Q: The target is hydrogenase 2 maturation endopeptidase from Thermodesulfobacteriota.

Target sequence: MAEPAILILGVGNILLGDEGVGVRVVEQLLQHYHFSDQVELVDGGTAGLELLACLDGKKEMIIIDAMAGHEPAGTVKKMILADPPAFFQNRISPHQLGLSEMLSCAAMTDSLPEHITLYGIIPHSLETGLTLSSPVTGAMQEVMAKIIADLSNLGVSMTPKEVQIALKAT

Starting minibinder: DPFRLLRKLFDYFRRDIREAGLADDPEGRALLAELREAVFGPNPDWARAVRVVYGLLPWGERQRRARRR

Folding the sequences together gives this model.
């Protein structure tokens, strides 16, 4: 069975409001689309080194996470990471420190994906709760659309789940 | 194979400990032995291997810093 070359990883704590947005994006993508077997979508939660198994063998990796910034809440930032372990090392949240450790292990073994993209979303609220704020809900929709476009540009097949119309124009 | 990267990490840490001159250090030997068991033993154990790597990372970083001088 072919191993997927593309990893879409959502991370964050869904018990802390907008901090869960990365996980919510992955949940929504899985709820609304069938993806090619080239793509693995992972709810990474707050895991760190535990994610090494899903990273191995990937050429492309897209990470979705809440991130601190000076921009208004709900701002989406797409970043191509030049030094992925170092990027997450200077972050405060425990799951980002775990990501830094996981990415460091991949780097130490020459196993980092060739391209690592981060979609960072500026949170409105990190208070305890299971609900995304209004601006972050909007950011989630924007990120979903951007990921679909990214996958399309990589030649990945996707079909909406709610409409089972088998019209694939090629 | 979920253990492929862990096997590479074992080789990395084993080499790192040897290069630091710590092959006989009791802590390094114990951590490597536990990682060997969790990854290469008769009952491979992902969660155990991950926990050992979490212990090895800070230990290994201290040794690399000492050598970078």
């Amino acid at each position: 069975m072919a191993e997927p070359a593309i990893l879409i990883l959502g991370v964050g704590n869904i018990l802390l409001g907008d901090e869960g947005v990365g996980v919510r994006v992955v949940e929504q993508l899985l709820q609304h689309y069938h993806f090619s077997d080239q793509v693995e979508l992972v709810d990474g939660g707050t895991a760190g080194l535990e994610l090494l198994a899903c990273l191995d063998g990937k050429k492309e990796m897209i990470i979705i996470d809440a991130m601190a910034g000076h921009e208004p809440a709900g701002t989406v930032k797409k970043m191509i990471l030049a030094d992925p372990p170092a990027f997450f090392q200077n972050r405060i949240s425990p799951h980002q420190l775990g990501l830094s450790e996981m990415l460091s292990c991949a780097a130490m073994t020459d196993s980092l994906p060739e391209h690592i993209t981060l979609y960072g979303i500026i949170p409105h609220s990190l208070e305890t709760g299971l609900t995304l704020s209004s601006p972050v809900t909007g950011a989630m929709q924007e990120v979903m659309a951007k990921i679909i476009a990214d996958l399309s540009n990589l030649g990945v097949s996707m079909t909406p789940k709610e409409v089972q119309i088998a019209l694939k124009a090629t | 194979d979920p253990f492929r990267l862990l096997r590479k990490l074992f080789d990395y840490f084993r080499r790192d400990i040897r290069e630091a001159g710590l092959a006989d250090d009791p802590e390094g030997r114990a951590l490597l032995a536990e990682l060997r068991e969790a990854v290469f033993g008769p009952n491979p154990d992902w969660a155990r291997a991950v926990r050992v790597v979490y212990g090895l990372l800070p230990w290994g970083e201290r040794q690399r810093r000492a050598r970078r001088r």

A: Every structure and outcome here is a computed prediction rather than a measurement.

Q: Does the binder's L9->N variant hold on to the target more tightly?

A: Seemingly not; its predicted grip loosens sharply. Leucine 9, in the binder's first helix, rests against the target's C105 and T109, and with asparagine the complex cannot be modelled reliably. A shorter, polar side chain probably sheds water here without finding hydrogen bonds to compensate.

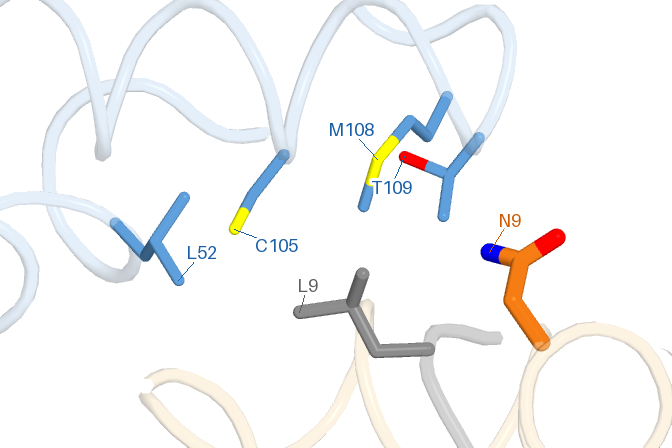
L9->N laid onto the earlier pose, with the old side chain gray, the new one orange and target L52, C105, M108 and T109 blue. The close-ups each come from a single predicted structure, whose polar contacts are dashed; only those that persist from model to model count as bonds in the text.

Q: Will R4->M + L5->K + L6->R + L57->Q let the binder engage the target more strongly?

A: No, much less strongly, by prediction, and no dependable pose emerges. The binder's R4 ordinarily forms a salt bridge with target D56, L5 sits against target L52, D56 and S111, and L6 grazes L52. In the third helix, binder L57 covers target L49, E101, C105 and M108. Losing a charge pair while making greasy positions polar is plausibly costly, but no single swap can be blamed.

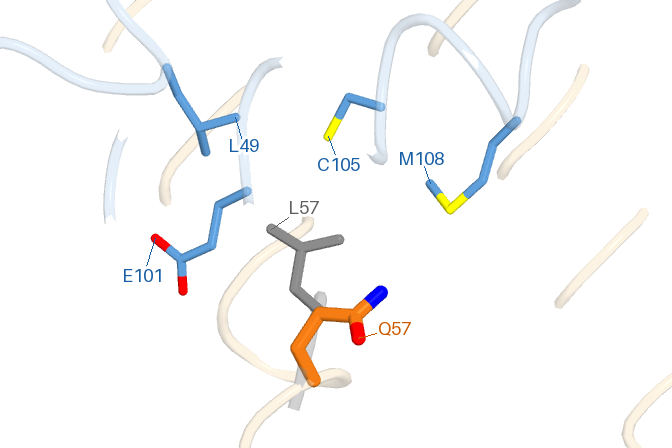
L57->Q laid onto the earlier pose, beside target L49, E101, C105 and M108.

Q: After W46->Y, how well does this binder bind?

A: Probably far better than before, and this becomes the best design so far. The tryptophan, in the third helix, lies against target E50, L52 and A53. Tyrosine gives up L52 but keeps the others and hydrogen-bonds to their backbone, while binder Y54 gains packing against target E50. A slimmer ring tipped with a hydroxyl appears to suit this spot, where the target's backbone is within reach.

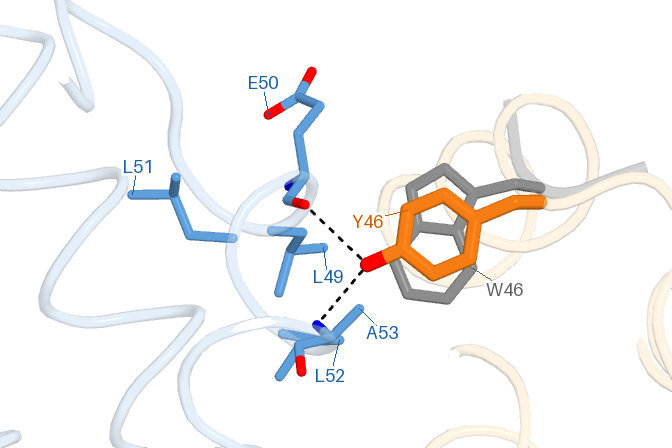
W46->Y beside target L49, E50, L51, L52 and A53.

Q: With Y46 carried forward, does the L22->E variant hold on more tightly?

A: Seemingly not; its predicted grip stays similar. Position 22 lies in a binder loop, where neither leucine nor glutamate keeps up any contact with the target. The binder retains L22.

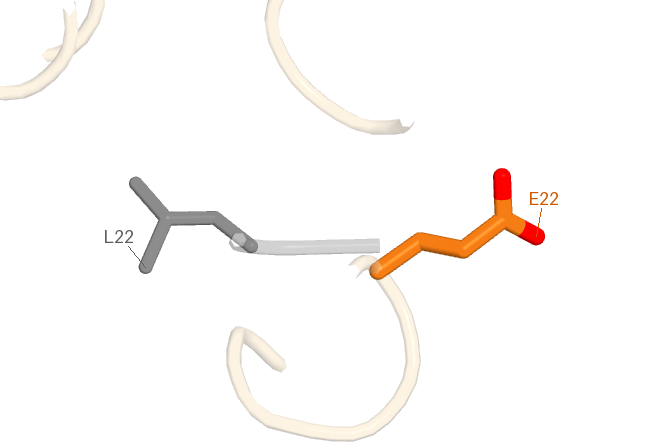
L22->E, with no target residue near enough to draw.

Q: Will L6->F let the binder engage the target more strongly?

A: No, it is expected to engage about as strongly. Leucine only brushes target L52, whereas the larger phenylalanine settles against it. However, binder Y54 loses its hydrogen bond and packing with target E50 and leans on E101, and binder L57 loses target L49. The gains and losses may cancel, and the swap is set aside.

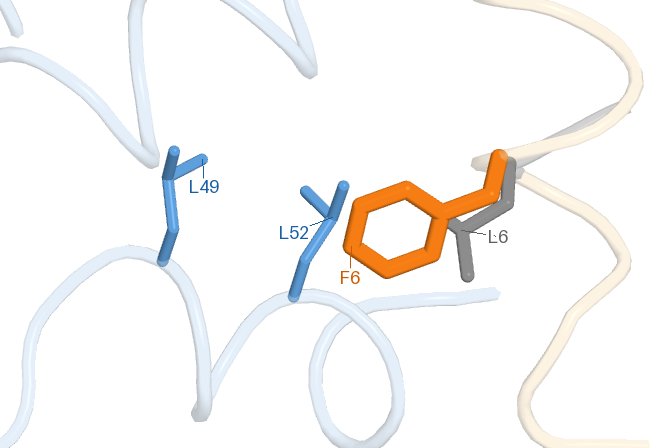
L6->F beside target L49 and L52.

Q: After D1->N + R4->K + L6->K + F13->Y, how well does this binder bind?

A: Probably far less well than before, with no trustworthy pose. In the best design so far, binder R4 forms salt bridges with target E3 and D56, which binder D1 just skims. Binder L6 and F13 are near target L52 and M108, respectively. Lysine may not reproduce arginine's reach, and added polarity may disfavor the greasy spots, but these effects cannot be separated.

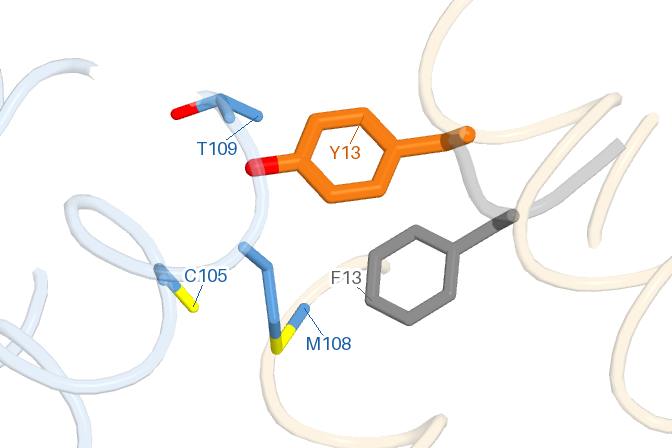
F13->Y laid onto the earlier pose, beside target C105, M108 and T109.

Q: Does the D16->E + A20->E + G28->A + V53->T variant hold on more tightly?

A: Seemingly not; its modelled grip is much the same. Binder positions 16, 20 and 28 have no lasting target contact before or after, and threonine 53 meets target L49 just as valine does. Binder Y54 loses packing against target E50, and binder L57 against L49 and C105, at no evident cost. These swaps are not kept.

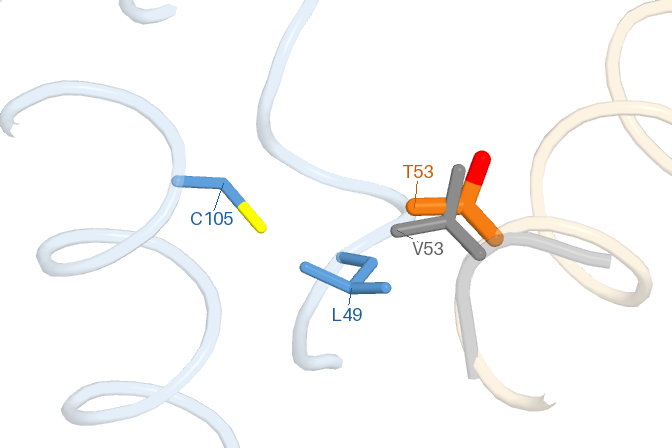
V53->T, from the combined variant, beside target L49 and C105.

Q: Will V53->T alone let the binder engage the target more strongly?

A: No, about as strongly, the prediction says. Threonine has nearly valine's branched shape and preserves the contact with target L49, so shape may matter more here than a wholly nonpolar surface. V53 stays.

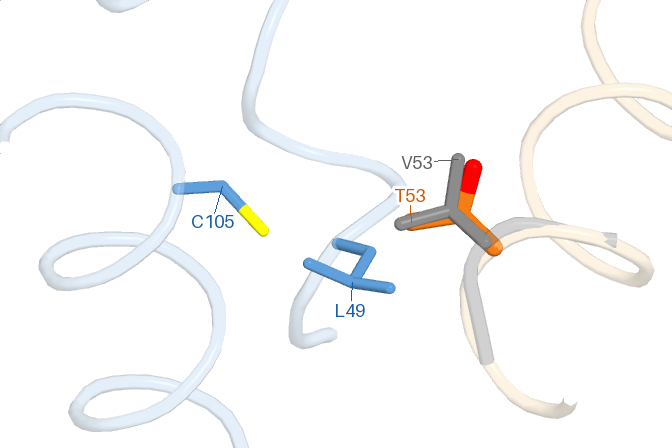
V53->T alone, beside target L49 and C105.

Q: After R48->A, how well does this binder bind?

A: Probably about as well as before. Although it belongs to the binder's third helix, position 48 has no regular contact with the target as either residue, so its charge seems dispensable. R48 stays.

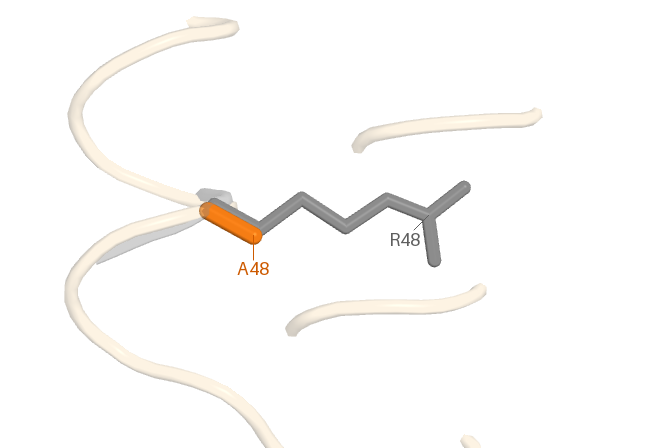
R48->A, with no target residue near enough to draw.

Q: Does the V50->Q variant hold on more tightly?

A: Seemingly not; its predicted grip weakens greatly, and its placement becomes uncertain. The binder's valine nestles against target L49 and E50. Glutamine is longer and polar, and likely fits poorly where a compact hydrocarbon meets the target's leucine.

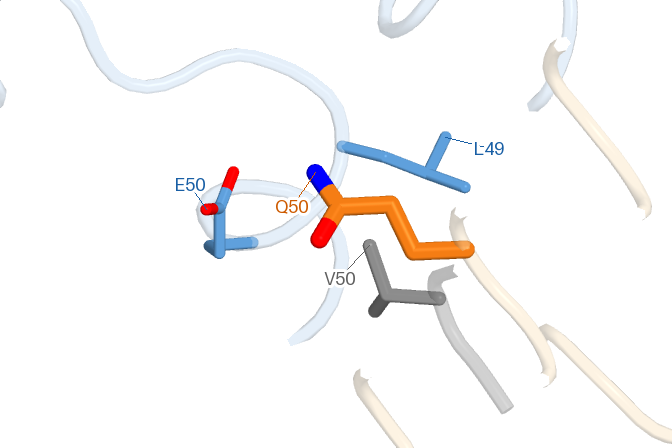
V50->Q beside target L49 and E50.

Q: Will L57->G let the binder engage the target more strongly?

A: No, far less strongly in the prediction. The binder's leucine spans target L49, E101, C105 and M108, and glycine holds none of them. Binder Y54 picks up contact with E101, apparently too little to compensate. Removing the side chain probably leaves a hollow in the interface, and glycine may also loosen the helix.

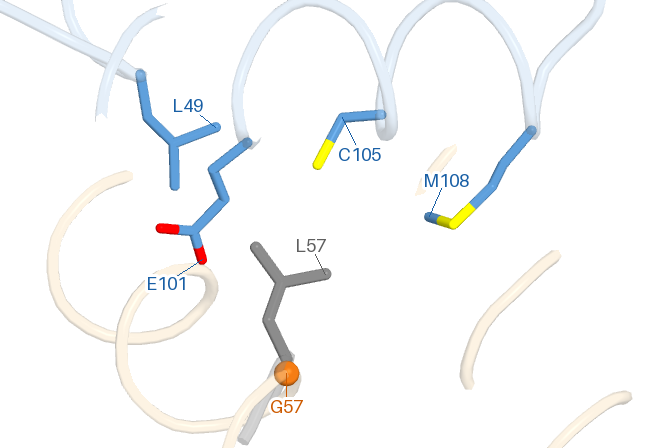
L57->G beside target L49, E101, C105 and M108.

Q: After Y54->K, how well does this binder bind?

A: Probably much less well than before. The binder's tyrosine lies against target L49 and E50, hydrogen-bonding to the backbone of L49 and to E50. With lysine the binder takes a different pose, in which K54 touches target T109 and forms a salt bridge with D110. This suggests the tyrosine helps fix the binder's orientation, and that a charge pair elsewhere is a poor substitute.

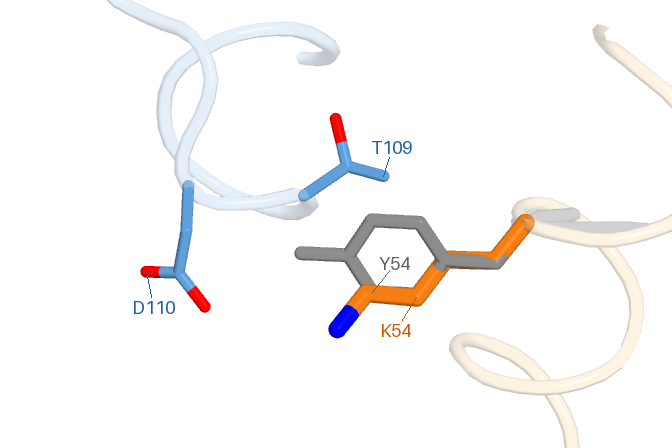
Y54->K with the old binder laid onto the new pose, beside target T109 and D110.

Q: Does the P2->R + L6->F + V52->A + P58->A variant hold on more tightly?

A: Seemingly yes; its predicted grip is firmer, and it becomes the best design so far. Binder F6 packs against target L52, which leucine only grazes, and binder L9 gains target M108. Meanwhile, binder F13 draws back from M108, and Y54 loses its hold on target E50. Binder position 2 still just brushes target A53, and positions 52 and 58 make no sustained contact.

L6->F alone makes little difference, so the contacts don't fully explain the gain. Replacing proline 58 might steady the third helix, but no variant isolates that swap.

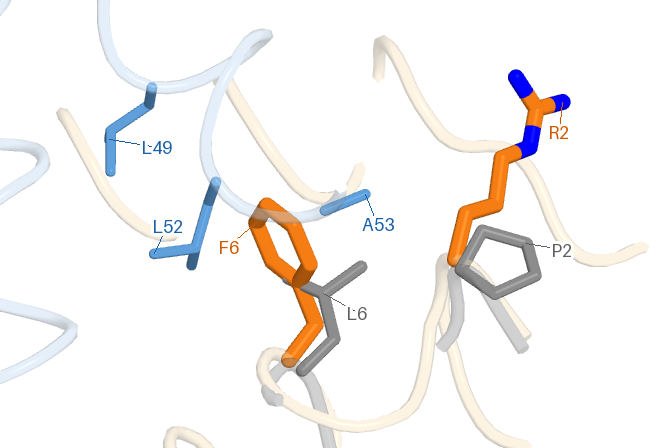
L6->F and P2->R beside target L49, L52 and A53.

Q: With those swaps carried forward, will K8->L + L9->I + Y46->K + V50->I let the binder engage the target more strongly?

A: No, it is predicted to engage far less strongly. Binder L8 still touches target T109 but cannot make lysine's hydrogen bond to its backbone. Binder I9 keeps target C105 while losing M108 and T109. Binder K46 only skims target E50, without tyrosine's backbone hydrogen bonds to E50 and A53, whereas I50 retains valine's contacts with target L49 and E50. The losses probably add up, though their shares are unknown.

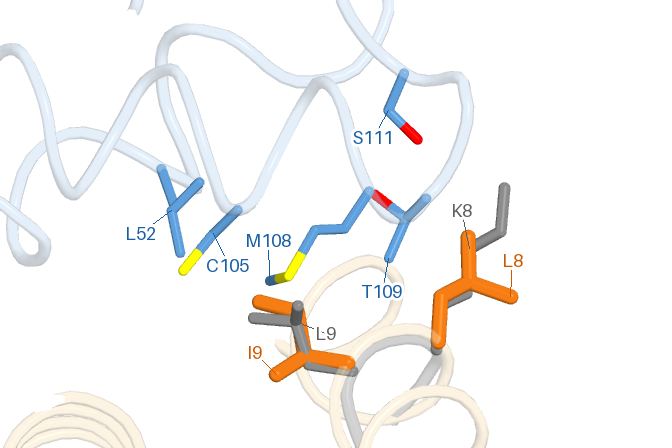
L9->I and K8->L beside target L52, C105, M108, T109 and S111.

Q: After R2->P, how well does this binder bind?

A: Probably about as well as before. Either residue, in the binder's opening loop, makes only glancing contact with target A53. Since restoring proline changes so little, arginine is unlikely to account for the earlier gain. R2 stays.

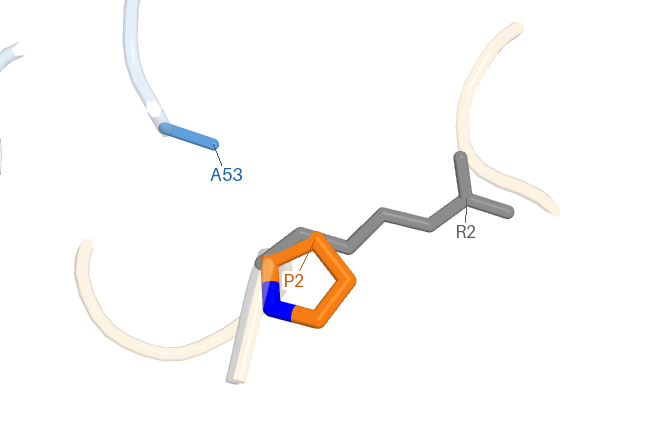
R2->P beside target A53.

Q: Does the L5->N variant hold on more tightly?

A: Seemingly not; its predicted grip loosens. The binder's leucine fits among target L52, D56 and S111. Asparagine still touches L52 and makes hydrogen bonds to its backbone and to S111, but loses the packing against D56. Those bonds may merely replace bonds to water, leaving the lost hydrophobic bulk uncompensated.

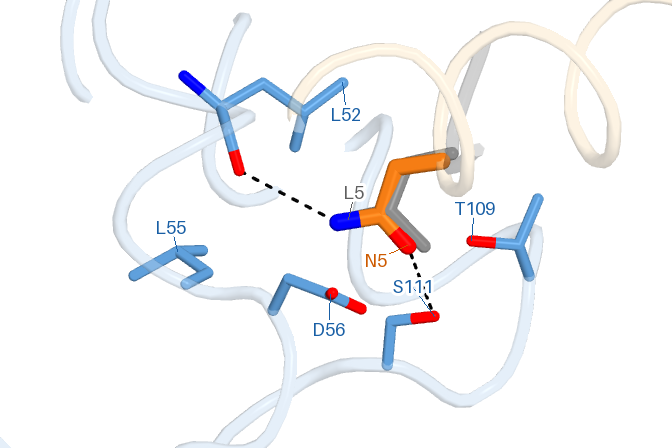
L5->N beside target L52, L55, D56, T109 and S111.

Q: Will R4->G + L9->F + F13->I + V50->S let the binder engage the target more strongly?

A: No, far less strongly, according to the prediction, which finds no convincing pose. Glycine removes the binder's salt bridge to target D56, and phenylalanine may crowd the space L9 fills by target C105, M108 and T109. Serine offers less hydrocarbon than valine to target L49 and E50, while the outgoing F13 has only slight contact with target M108. Any of these swaps could contribute.

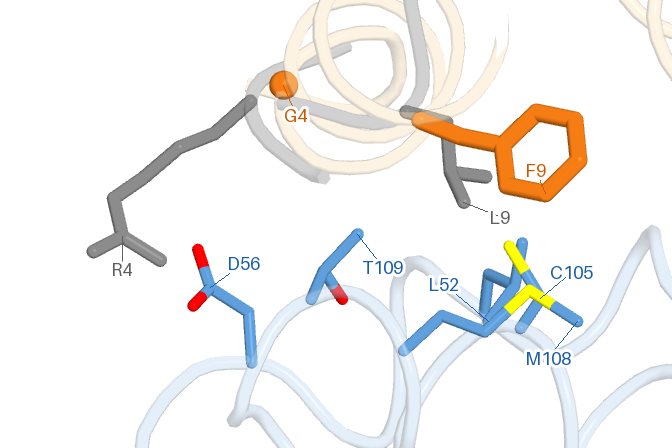
L9->F and R4->G beside target L52, D56, C105, M108 and T109.

Q: After R2->I + L5->F + K8->Q + Y46->W, how well does this binder bind?

A: Probably far less well than before, and where it sits is unclear. Tryptophan removes the hydroxyl that bonds to the target's backbone at E50 and A53, and the earlier comparison at position 46 already favors tyrosine. Phenylalanine may also be too bulky for L5's place by target L52, D56 and S111, and glutamine may miss K8's bond to target T109. Binder R2 has just its faint contact with target A53 to lose. The individual costs remain unresolved.

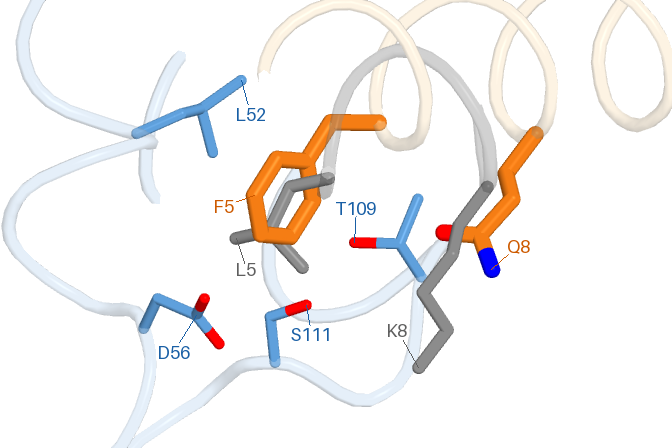
L5->F and K8->Q beside target L52, D56, T109 and S111.

Q: Does the Y12->M variant hold on more tightly?

A: Seemingly not; its modelled grip weakens. Both side chains, in the binder's first helix, touch target M108, but with methionine the binder's L9 loses that residue. The broad, rigid ring may support the packing around M108 better than a flexible chain does.

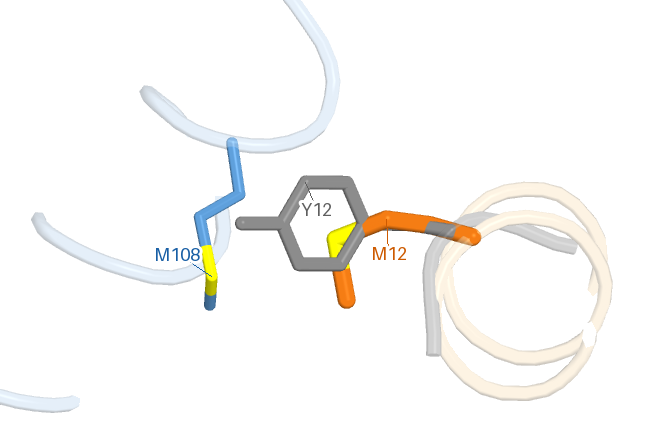
Y12->M beside target M108.

Q: Which design comes out best overall?

A: The one carrying P2->R + L6->F + W46->Y + V52->A + P58->A. It is predicted to bind far better than the starting design, with a confidently modelled interface.

Final sequence: DRFRLFRKLFDYFRRDIREAGLADDPEGRALLAELREAVFGPNPDYARAVRAVYGLLAWGERQRRARRR

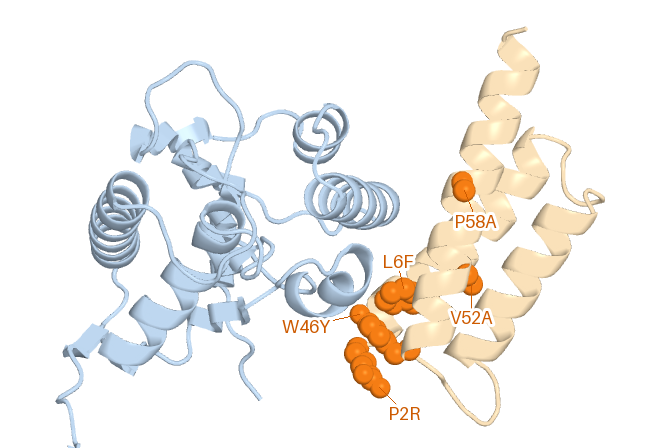
The final complex, with the target pale blue, the binder pale orange and side chains that differ from the start as orange spheres.

Q: What does this target want from a binder?

A: The predictions favor hydrophobic side chains from the first and third helices covering target L49, L52, C105, M108 and T109. That means leucine at binder positions 5, 9 and 57, a compact nonpolar residue at 50, and an aromatic ring at 12. Position 53 accepts valine or threonine, and position 6 leucine or phenylalanine.

They also favor tyrosine at binder positions 46 and 54, where a ring packs while its hydroxyl reaches the target's backbone, at E50 and A53 for Y46 and at L49 for Y54. Binder R4 pairs with target D56 and K8 bonds to the backbone of target T109, although neither is tested alone.

They disfavor polar amides at binder positions 5, 9 and 50, glycine at 57, lysine at 54, methionine at 12 and tryptophan at 46. The swaps tried at 16, 20, 22, 28 and 48, which make no lasting contact with the target, leave predicted binding about the same.